# A minibinder against a MerR-type domain

This site asks a binder to cover a hydrophobic stretch of helical surface while also satisfying the hydroxyls, carboxylates and arginines scattered through and around it. Burying nonpolar surface is generally favorable, but burying a polar group without a partner is costly. The target is an HTH MerR-type domain-containing protein from Actinomycetes, and the binder is a 66-residue minibinder. All structures and binding effects here are computed, and none is measured.

Target sequence: MRIGELSRKTGATPRALRYYEEQGLLGAERQSNGYREYAPNAVAMVETIRSLLDMGMPSSLIKDVLPCTVGERSEAACPDLLRQVATLRDDVRRRATRFEMIDASLTSYLTANT

Starting binder: MSIEELERVQRLIRRARRAGSEEEVERLLREAEEIARRSGSPIALAIVELFLLQARQEFRRRERRR

Predicted complex (target, then binder):
């Protein structure tokens, strides 16, 4: 599929998609006419890249993690990556808990006037 | 896990982001987690668990604003 269809299917802007390609996170083939062509699985890859970036995973880590996630690279070659992902997961959980506590406090304060 | 399994996980997450009840969200997210668990890949499971956390946070945020 071309960049416009991938953009529509994922909600990522064409600028973001080109950035992911430049960072080595997303693959595309150049056609003889100069157009980028993306494999059908690019939708799931872009959705994955966006979610991981949104949660604060650095692009260098995403580049290493994606091949292991989809079975293109052995996890035995990636022993430190699991630890790094688990650390991020735990950090995300801690942030979510803190925001829930803050939100609950604000909600209680606001509803006290009803 | 396979790319086909990742595609299925992402479809479940998209549906969960549009779901109107916590019950439906949790059902969809549990199905996605099971796909990752059955794959036997600890990295894939950890990645999918991040997606589940994000989707739950998004639902709870939406619910509080409504």

In the starting model, the binder's helix 3 runs along the target from Glu75 to Asp103, while helix 1 meets target residues Asn41 to Thr48. Each variant changes the reference, meaning the best design so far, and is carried forward only if it is predicted to improve on it.

## Helix 3 and the edges of the site

With p.Glu49Val/p.Leu53Asp in place, the binder appears to underperform the reference by a wide margin. In the reference, these helix 3 residues meet the target in different ways: Glu49 forms a salt bridge with Arg89, and Leu53 lies against Val92 and Arg93. The variant yields no reliable bound structure. Removing an ion pair and putting a carboxylate beside a valine could each be costly.

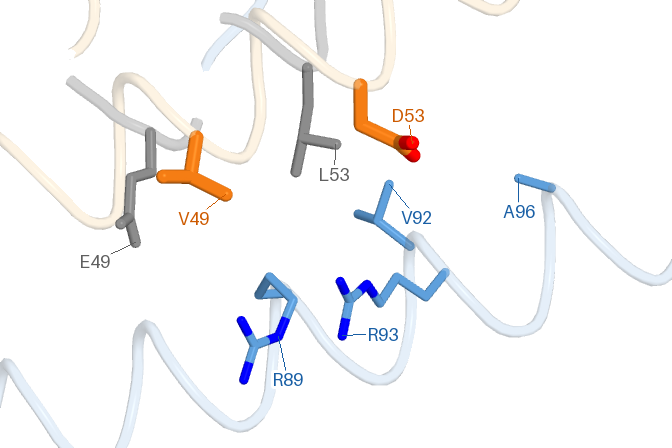
The p.Leu53Asp/p.Glu49Val changes near target Arg89, Val92 and Arg93, with old side chains gray, new ones orange and target residues blue. In every panel, a dashed line is a polar contact in that particular model; a bond that most other predictions lack is treated as absent in the text.

For the p.Ile43Leu/p.Leu53Tyr variant, we'd expect binding to be weaker than the reference's. Leu43, near the start of helix 3, keeps the backbone hydrogen bond to target Glu75 but shifts its packing from that residue toward Leu81 and Val85. Tyr53 extends to target Ala96. Meanwhile the binder's Glu49 loses its salt bridge, and Pro42 and Leu50 lose packing, suggesting that the new side chains unsettle their neighbors.

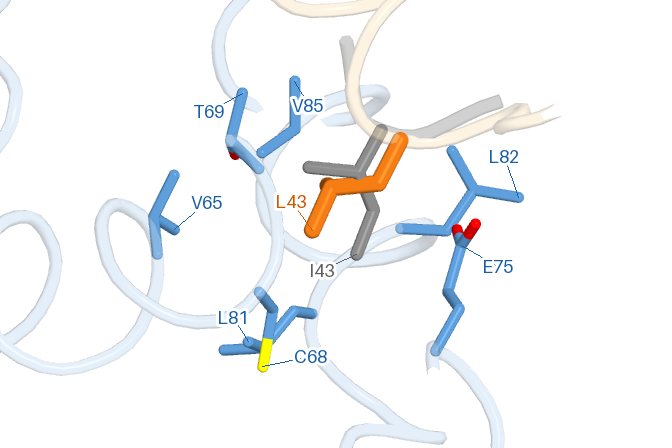
The p.Ile43Leu change beside target Cys68, Glu75, Leu81, Leu82 and Val85.

With p.Ile3Leu/p.Arg64Ala, predicted binding comes out weaker than for the reference. In helix 1, Leu3 keeps isoleucine's contacts with target Asn41 and Met45 and adds Val70. At the far end of helix 3, alanine gives up Arg64's salt bridges to target Glu100 and Asp103. That lost charge pairing is the likelier cause.

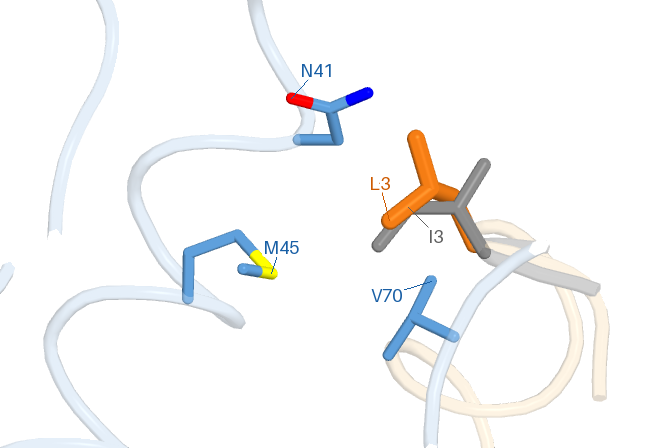
The p.Ile3Leu change beside target Asn41, Met45 and Val70.

## Around target Thr48 and Ser51

In simulations of the complex, the p.Phe51Tyr/p.Gln57Leu variant binds far less favorably than the reference. The binder's Phe51 rests on target Thr48, Ser51, Leu52 and Met55. Tyrosine hydrogen-bonds to Thr48 but leaves Leu52 and Met55, while Leu57 touches target Ala96 just as glutamine does. The hydroxyl seems to gain polar partners at the expense of more valuable hydrophobic contact.

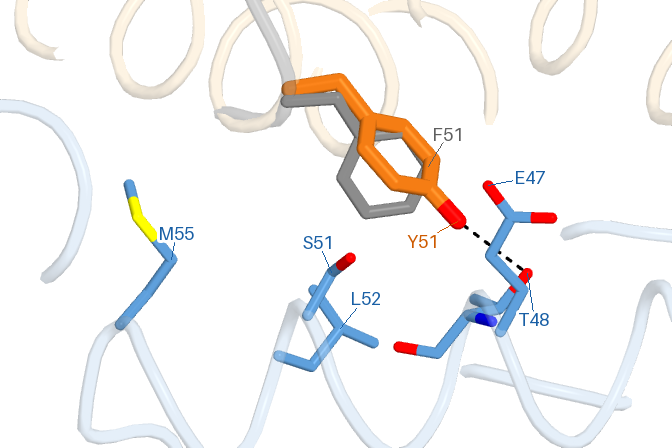
The p.Phe51Tyr change beside target Thr48, Ser51, Leu52 and Met55.

With p.Gln54Asn/p.Arg64His in place, the binder appears to fall far short of the reference. The binder's Gln54 hydrogen-bonds to target Ser51 and packs against Met55; asparagine, one methylene shorter, keeps only Met55. His64 still touches target Asp103 but forms no salt bridge. Both changes shorten a side chain and lose a polar interaction, so either could be responsible.

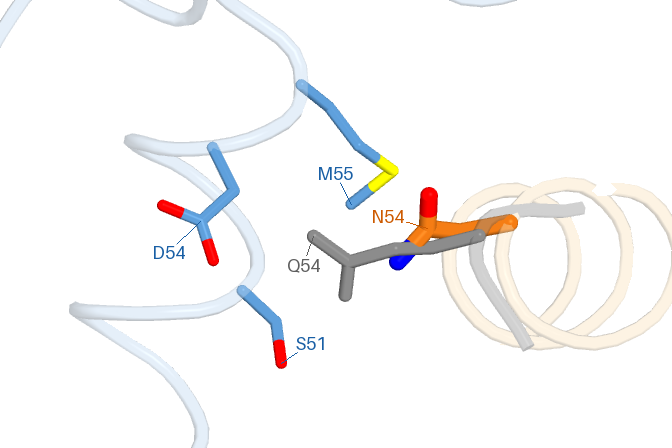
The p.Gln54Asn change beside target Ser51, Asp54 and Met55.

For the p.Gln10Tyr/p.Ala44Gln variant, we'd expect much weaker binding than the reference's. In helix 1 of the reference, Gln10 lies on target Ala44 and Glu47 and hydrogen-bonds to Thr48. The binder's own Ala44, in helix 3, sits against target Thr69. Both replacements are larger, so crowding is plausible, but there is no dependable model of the complex to check.

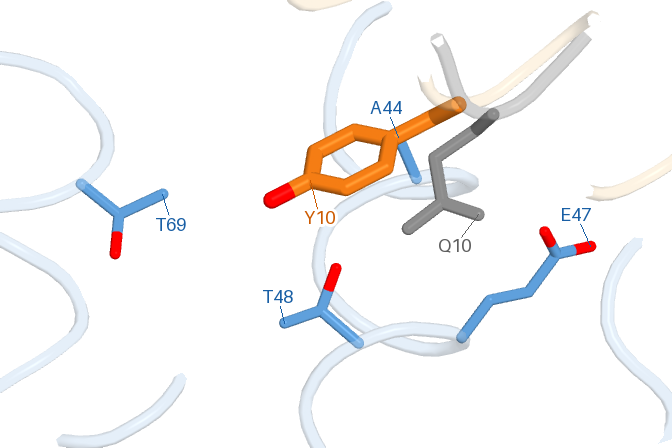
The p.Gln10Tyr change near target Ala44, Glu47 and Thr48.

## The start of helix 3 and the N-terminus

With p.Arg14Lys/p.Pro42Arg, computed binding comes out weaker than for the reference. Lys14 preserves helix 1's salt bridge to target Glu47. Arg42 still touches target Leu82 and adds a backbone hydrogen bond to Glu75, while the binder's Glu7 slips off target Ala44. These contacts hardly explain the decline. Proline often suits a helix's first turn, so its loss may matter.

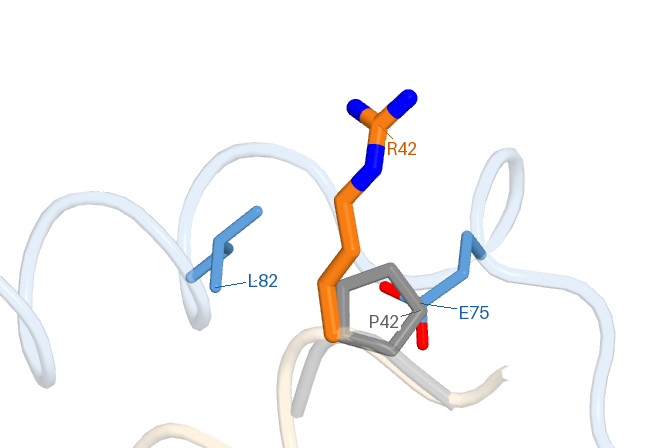
The p.Pro42Arg change beside target Glu75 and Leu82.

In the modelled complex, the p.Ile47Leu/p.Leu53Phe variant binds much less favorably than the reference. The binder's Ile47 fits among target Leu52, Val65, Thr69 and Val85, and leucine, branched differently, loses Leu52. Phe53 reaches target Ala96, as tyrosine does, and the binder again loses Glu49's salt bridge, this time along with Gln54's hydrogen bond. Hydrophobicity alone seems insufficient here without the appropriate shape.

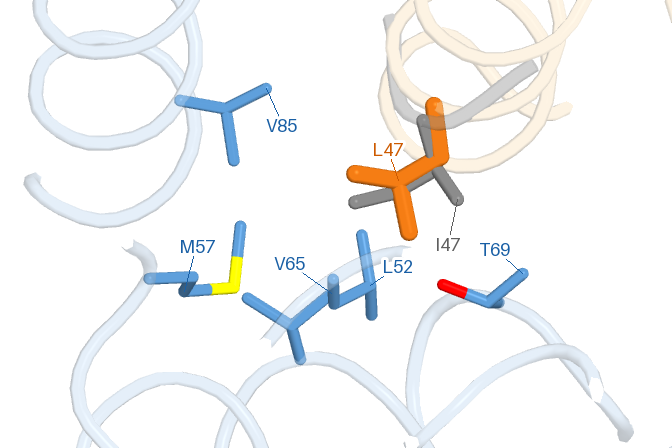
The p.Ile47Leu change among target Leu52, Val65, Thr69 and Val85.

With p.Met1Leu/p.Gln54Gly in place, the binder appears to underperform the reference badly. The N-terminal residue hydrogen-bonds to target Thr69 backbone to backbone, and leucine preserves this. Gly54 loses target Ser51 and only grazes Met55, and the binder's Ile43 loses its hydrogen bond to target Glu75. Glycine is the stronger suspect, since it both removes a side chain and tends to destabilize helices.

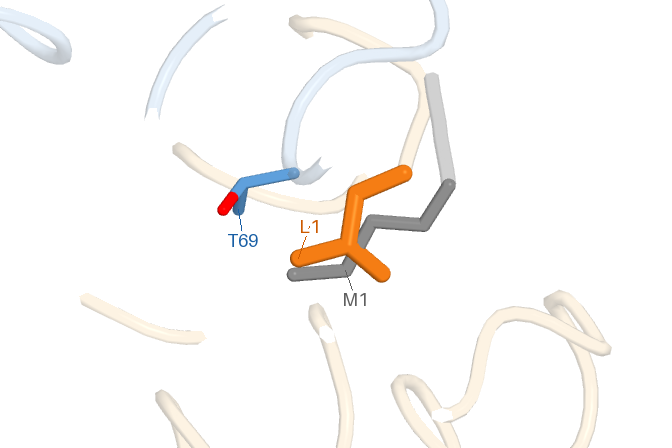
The p.Met1Leu change beside target Thr69.

## Helix 1 and the face of helix 3

For the p.Gln10His/p.Ala46Glu variant, we'd expect binding to be stronger than the reference's. His10 maintains glutamine's packing and its hydrogen bond to target Thr48. The larger difference is in helix 3: where Ala46 scarcely reaches the target, glutamate lies along Leu82, Val85 and Ala86 and takes over the Arg89 salt bridge from the binder's Glu49. Covering that surface while pairing a charge probably helps, though histidine may contribute too. Both changes enter the reference.

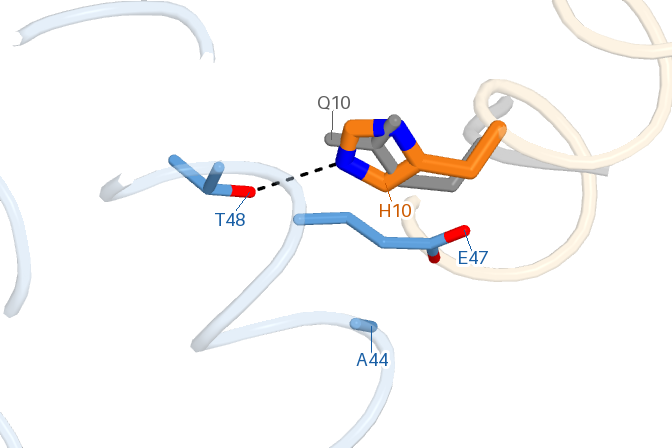
The p.Gln10His change beside target Ala44, Glu47 and Thr48.

With p.Ile3His/p.Leu53Ile, predicted binding comes out stronger than for the new reference. His3 keeps target Asn41 and Val70, regains Met45 and hydrogen-bonds to Glu72 in a target loop, something an aliphatic side chain cannot do. Ile53 adds target Arg89 to its contacts with Val92 and Arg93. The binder's Glu46 and Ile47 lose a little packing, but the gains apparently outweigh this. Either change could be responsible, and both are carried forward.

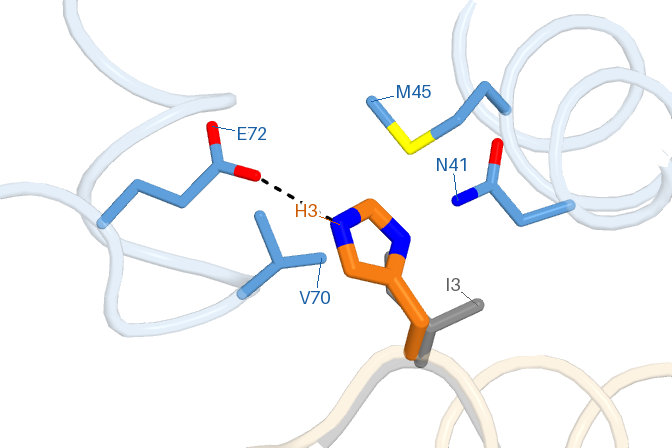
The p.Ile3His change beside target Asn41, Met45, Val70 and Glu72.

In simulations, the p.Glu7Asp/p.Ala44Val variant binds far less favorably than this updated reference. The binder's Glu7 is by now only marginally in contact, as is the aspartate replacing it. Val44 touches target Thr69 just as alanine does, while the binder's Ile53 loses target Arg89. The contacts don't account for so large a drop. Position 44 may have little spare room, and both replacements are poorer helix formers.

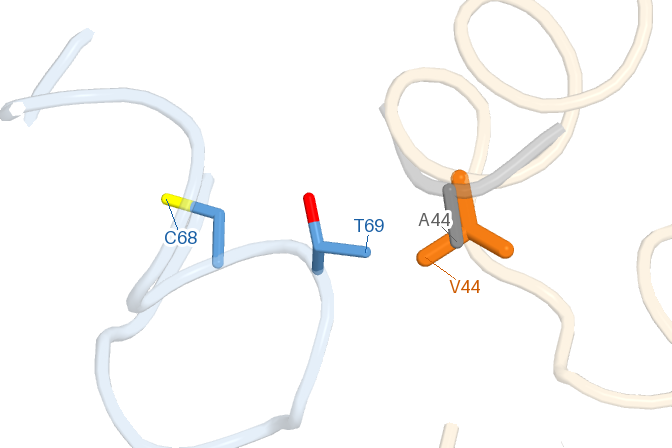
The p.Ala44Val change beside target Cys68 and Thr69.

With p.Glu46Asp/p.Gln54Val in place, the binder appears to underperform the reference. Asp46 retains the salt bridge to target Arg89 but no longer reaches Ala86. Gln54 now hydrogen-bonds to both Ser51 and Asp54 of the target, and valine gives up both, keeping only the packing on Met55. Like asparagine and glycine, it misses Ser51, which suggests that polar reach matters here.

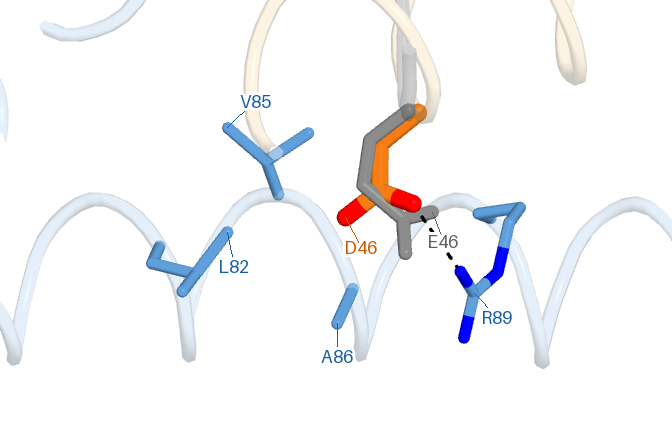
The p.Glu46Asp change beside target Val85, Ala86 and Arg89.

## The length of helix 3

For the p.Gln54Glu/p.Gln57Val variant, we'd expect binding on par with the reference's, so the reference stands. Glu54 has glutamine's length and keeps the hydrogen bond to target Ser51, although it loses Met55 and brings a negative charge close to target Asp54. Val57 still touches target Ala96. Keeping the Ser51 bond may be what makes the exchange tolerable.

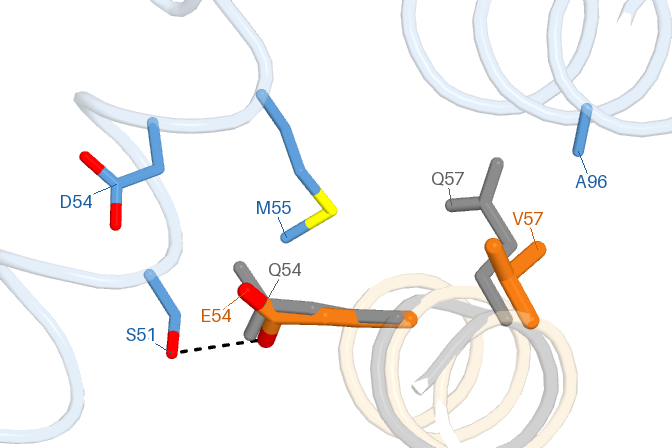
The p.Gln54Glu/p.Gln57Val changes near target Ser51, Asp54, Met55 and Ala96.

With p.His10Gln/p.Ile53Trp, predicted binding comes out far weaker than for the reference. No trustworthy bound arrangement emerges. Glutamine gives up the ring that sits on target Ala44 and Glu47, but it is compatible with a bound model in the starting design. Suspicion therefore falls on tryptophan, which may be too bulky for isoleucine's place against target Arg89, Val92 and Arg93.

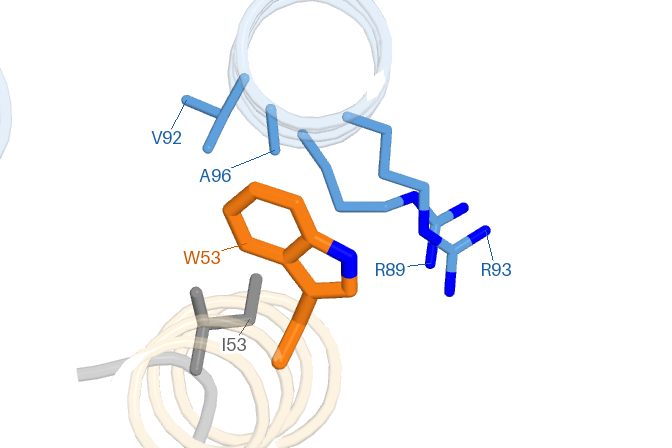
The p.Ile53Trp change near target Arg89, Val92 and Arg93.

In the simulated complex, the p.Gln54Glu/p.Arg65His variant binds about as favorably as the reference, and is not carried forward. Neither residue at binder position 65 makes lasting contact with the target, so this is nearly a test of Glu54 alone. It again hydrogen-bonds to target Ser51, and the nearby like charge on target Asp54 brings no evident net penalty.

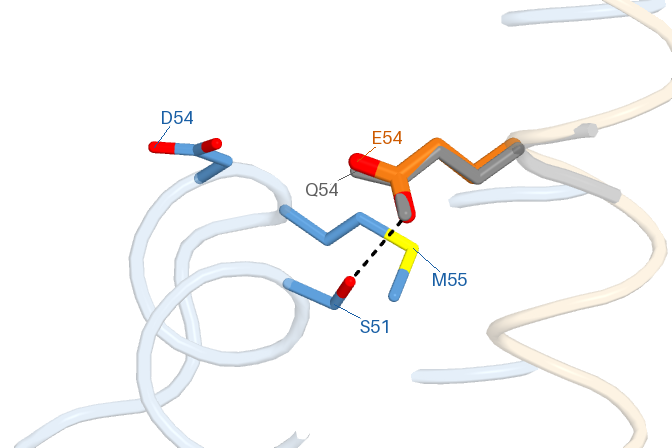
The p.Gln54Glu change beside target Ser51, Asp54 and Met55.

With p.Met1Ala/p.Ile47Tyr in place, the binder appears to fall far below the reference. The complex cannot be modelled with confidence. Alanine should still be able to offer the backbone hydrogen bond to target Thr69. Tyrosine is the likelier problem, since it puts a large ring and a hydroxyl where isoleucine fits against target Leu52, Val65 and Thr69.

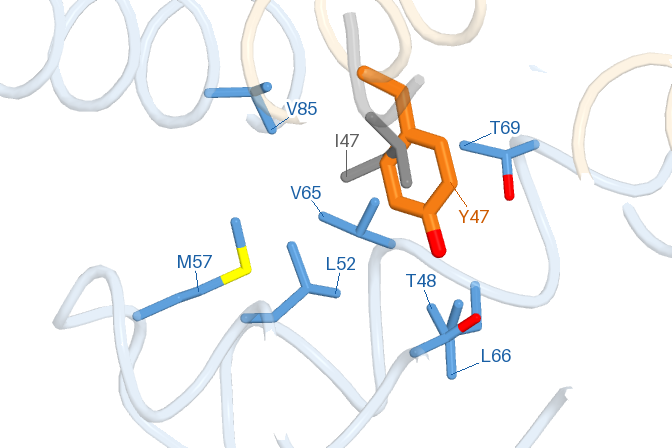
The p.Ile47Tyr change near target Leu52, Val65 and Thr69.

## What the target wants from a binder

The best design overall carries p.Ile3His/p.Gln10His/p.Ala46Glu/p.Leu53Ile. It is predicted to bind far better than the starting design, with a confidently modelled interface.

Final binder: MSHEELERVHRLIRRARRAGSEEEVERLLREAEEIARRSGSPIALEIVELFLIQARQEFRRRERRR

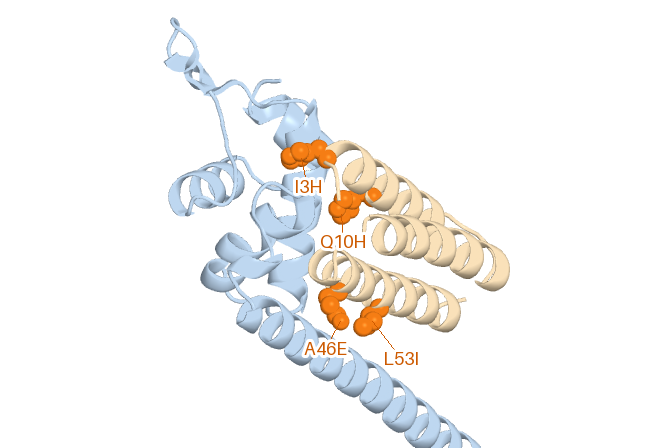
The final complex, with the target pale blue, the binder pale orange and side chains that differ from the start shown as orange spheres.

Because the changes come in pairs, preferences at single positions remain inferences. The predictions favor a closely fitted hydrophobic face on binder helix 3: Ile43 against target Cys68, Leu81 and Leu82, a small Ala44 against Thr69, Ile47 and Phe51 meeting Leu52, and Leu50 on Met55 and Val92. At binder position 53 they favor a medium-sized aliphatic residue, with isoleucine in the best design.

Around that face, they favor polar side chains long enough to reach a partner. In helix 1, His3 bonds to target Glu72, His10 to Thr48, and Arg14 pairs with Glu47. In helix 3, Glu46 and Glu49 pair with target Arg89 and Arg93, glutamine or glutamate at 54 reaches Ser51, and Arg60 and Arg64 pair with Glu100 and Asp103.

The models argue against enlarging binder position 44, replacing Ile47 with leucine or tyrosine, adding a hydroxyl to Phe51, putting an aromatic ring or aspartate at 53, and shortening 54 or 64. They favor new contacts that leave the existing hydrophobic fit largely intact.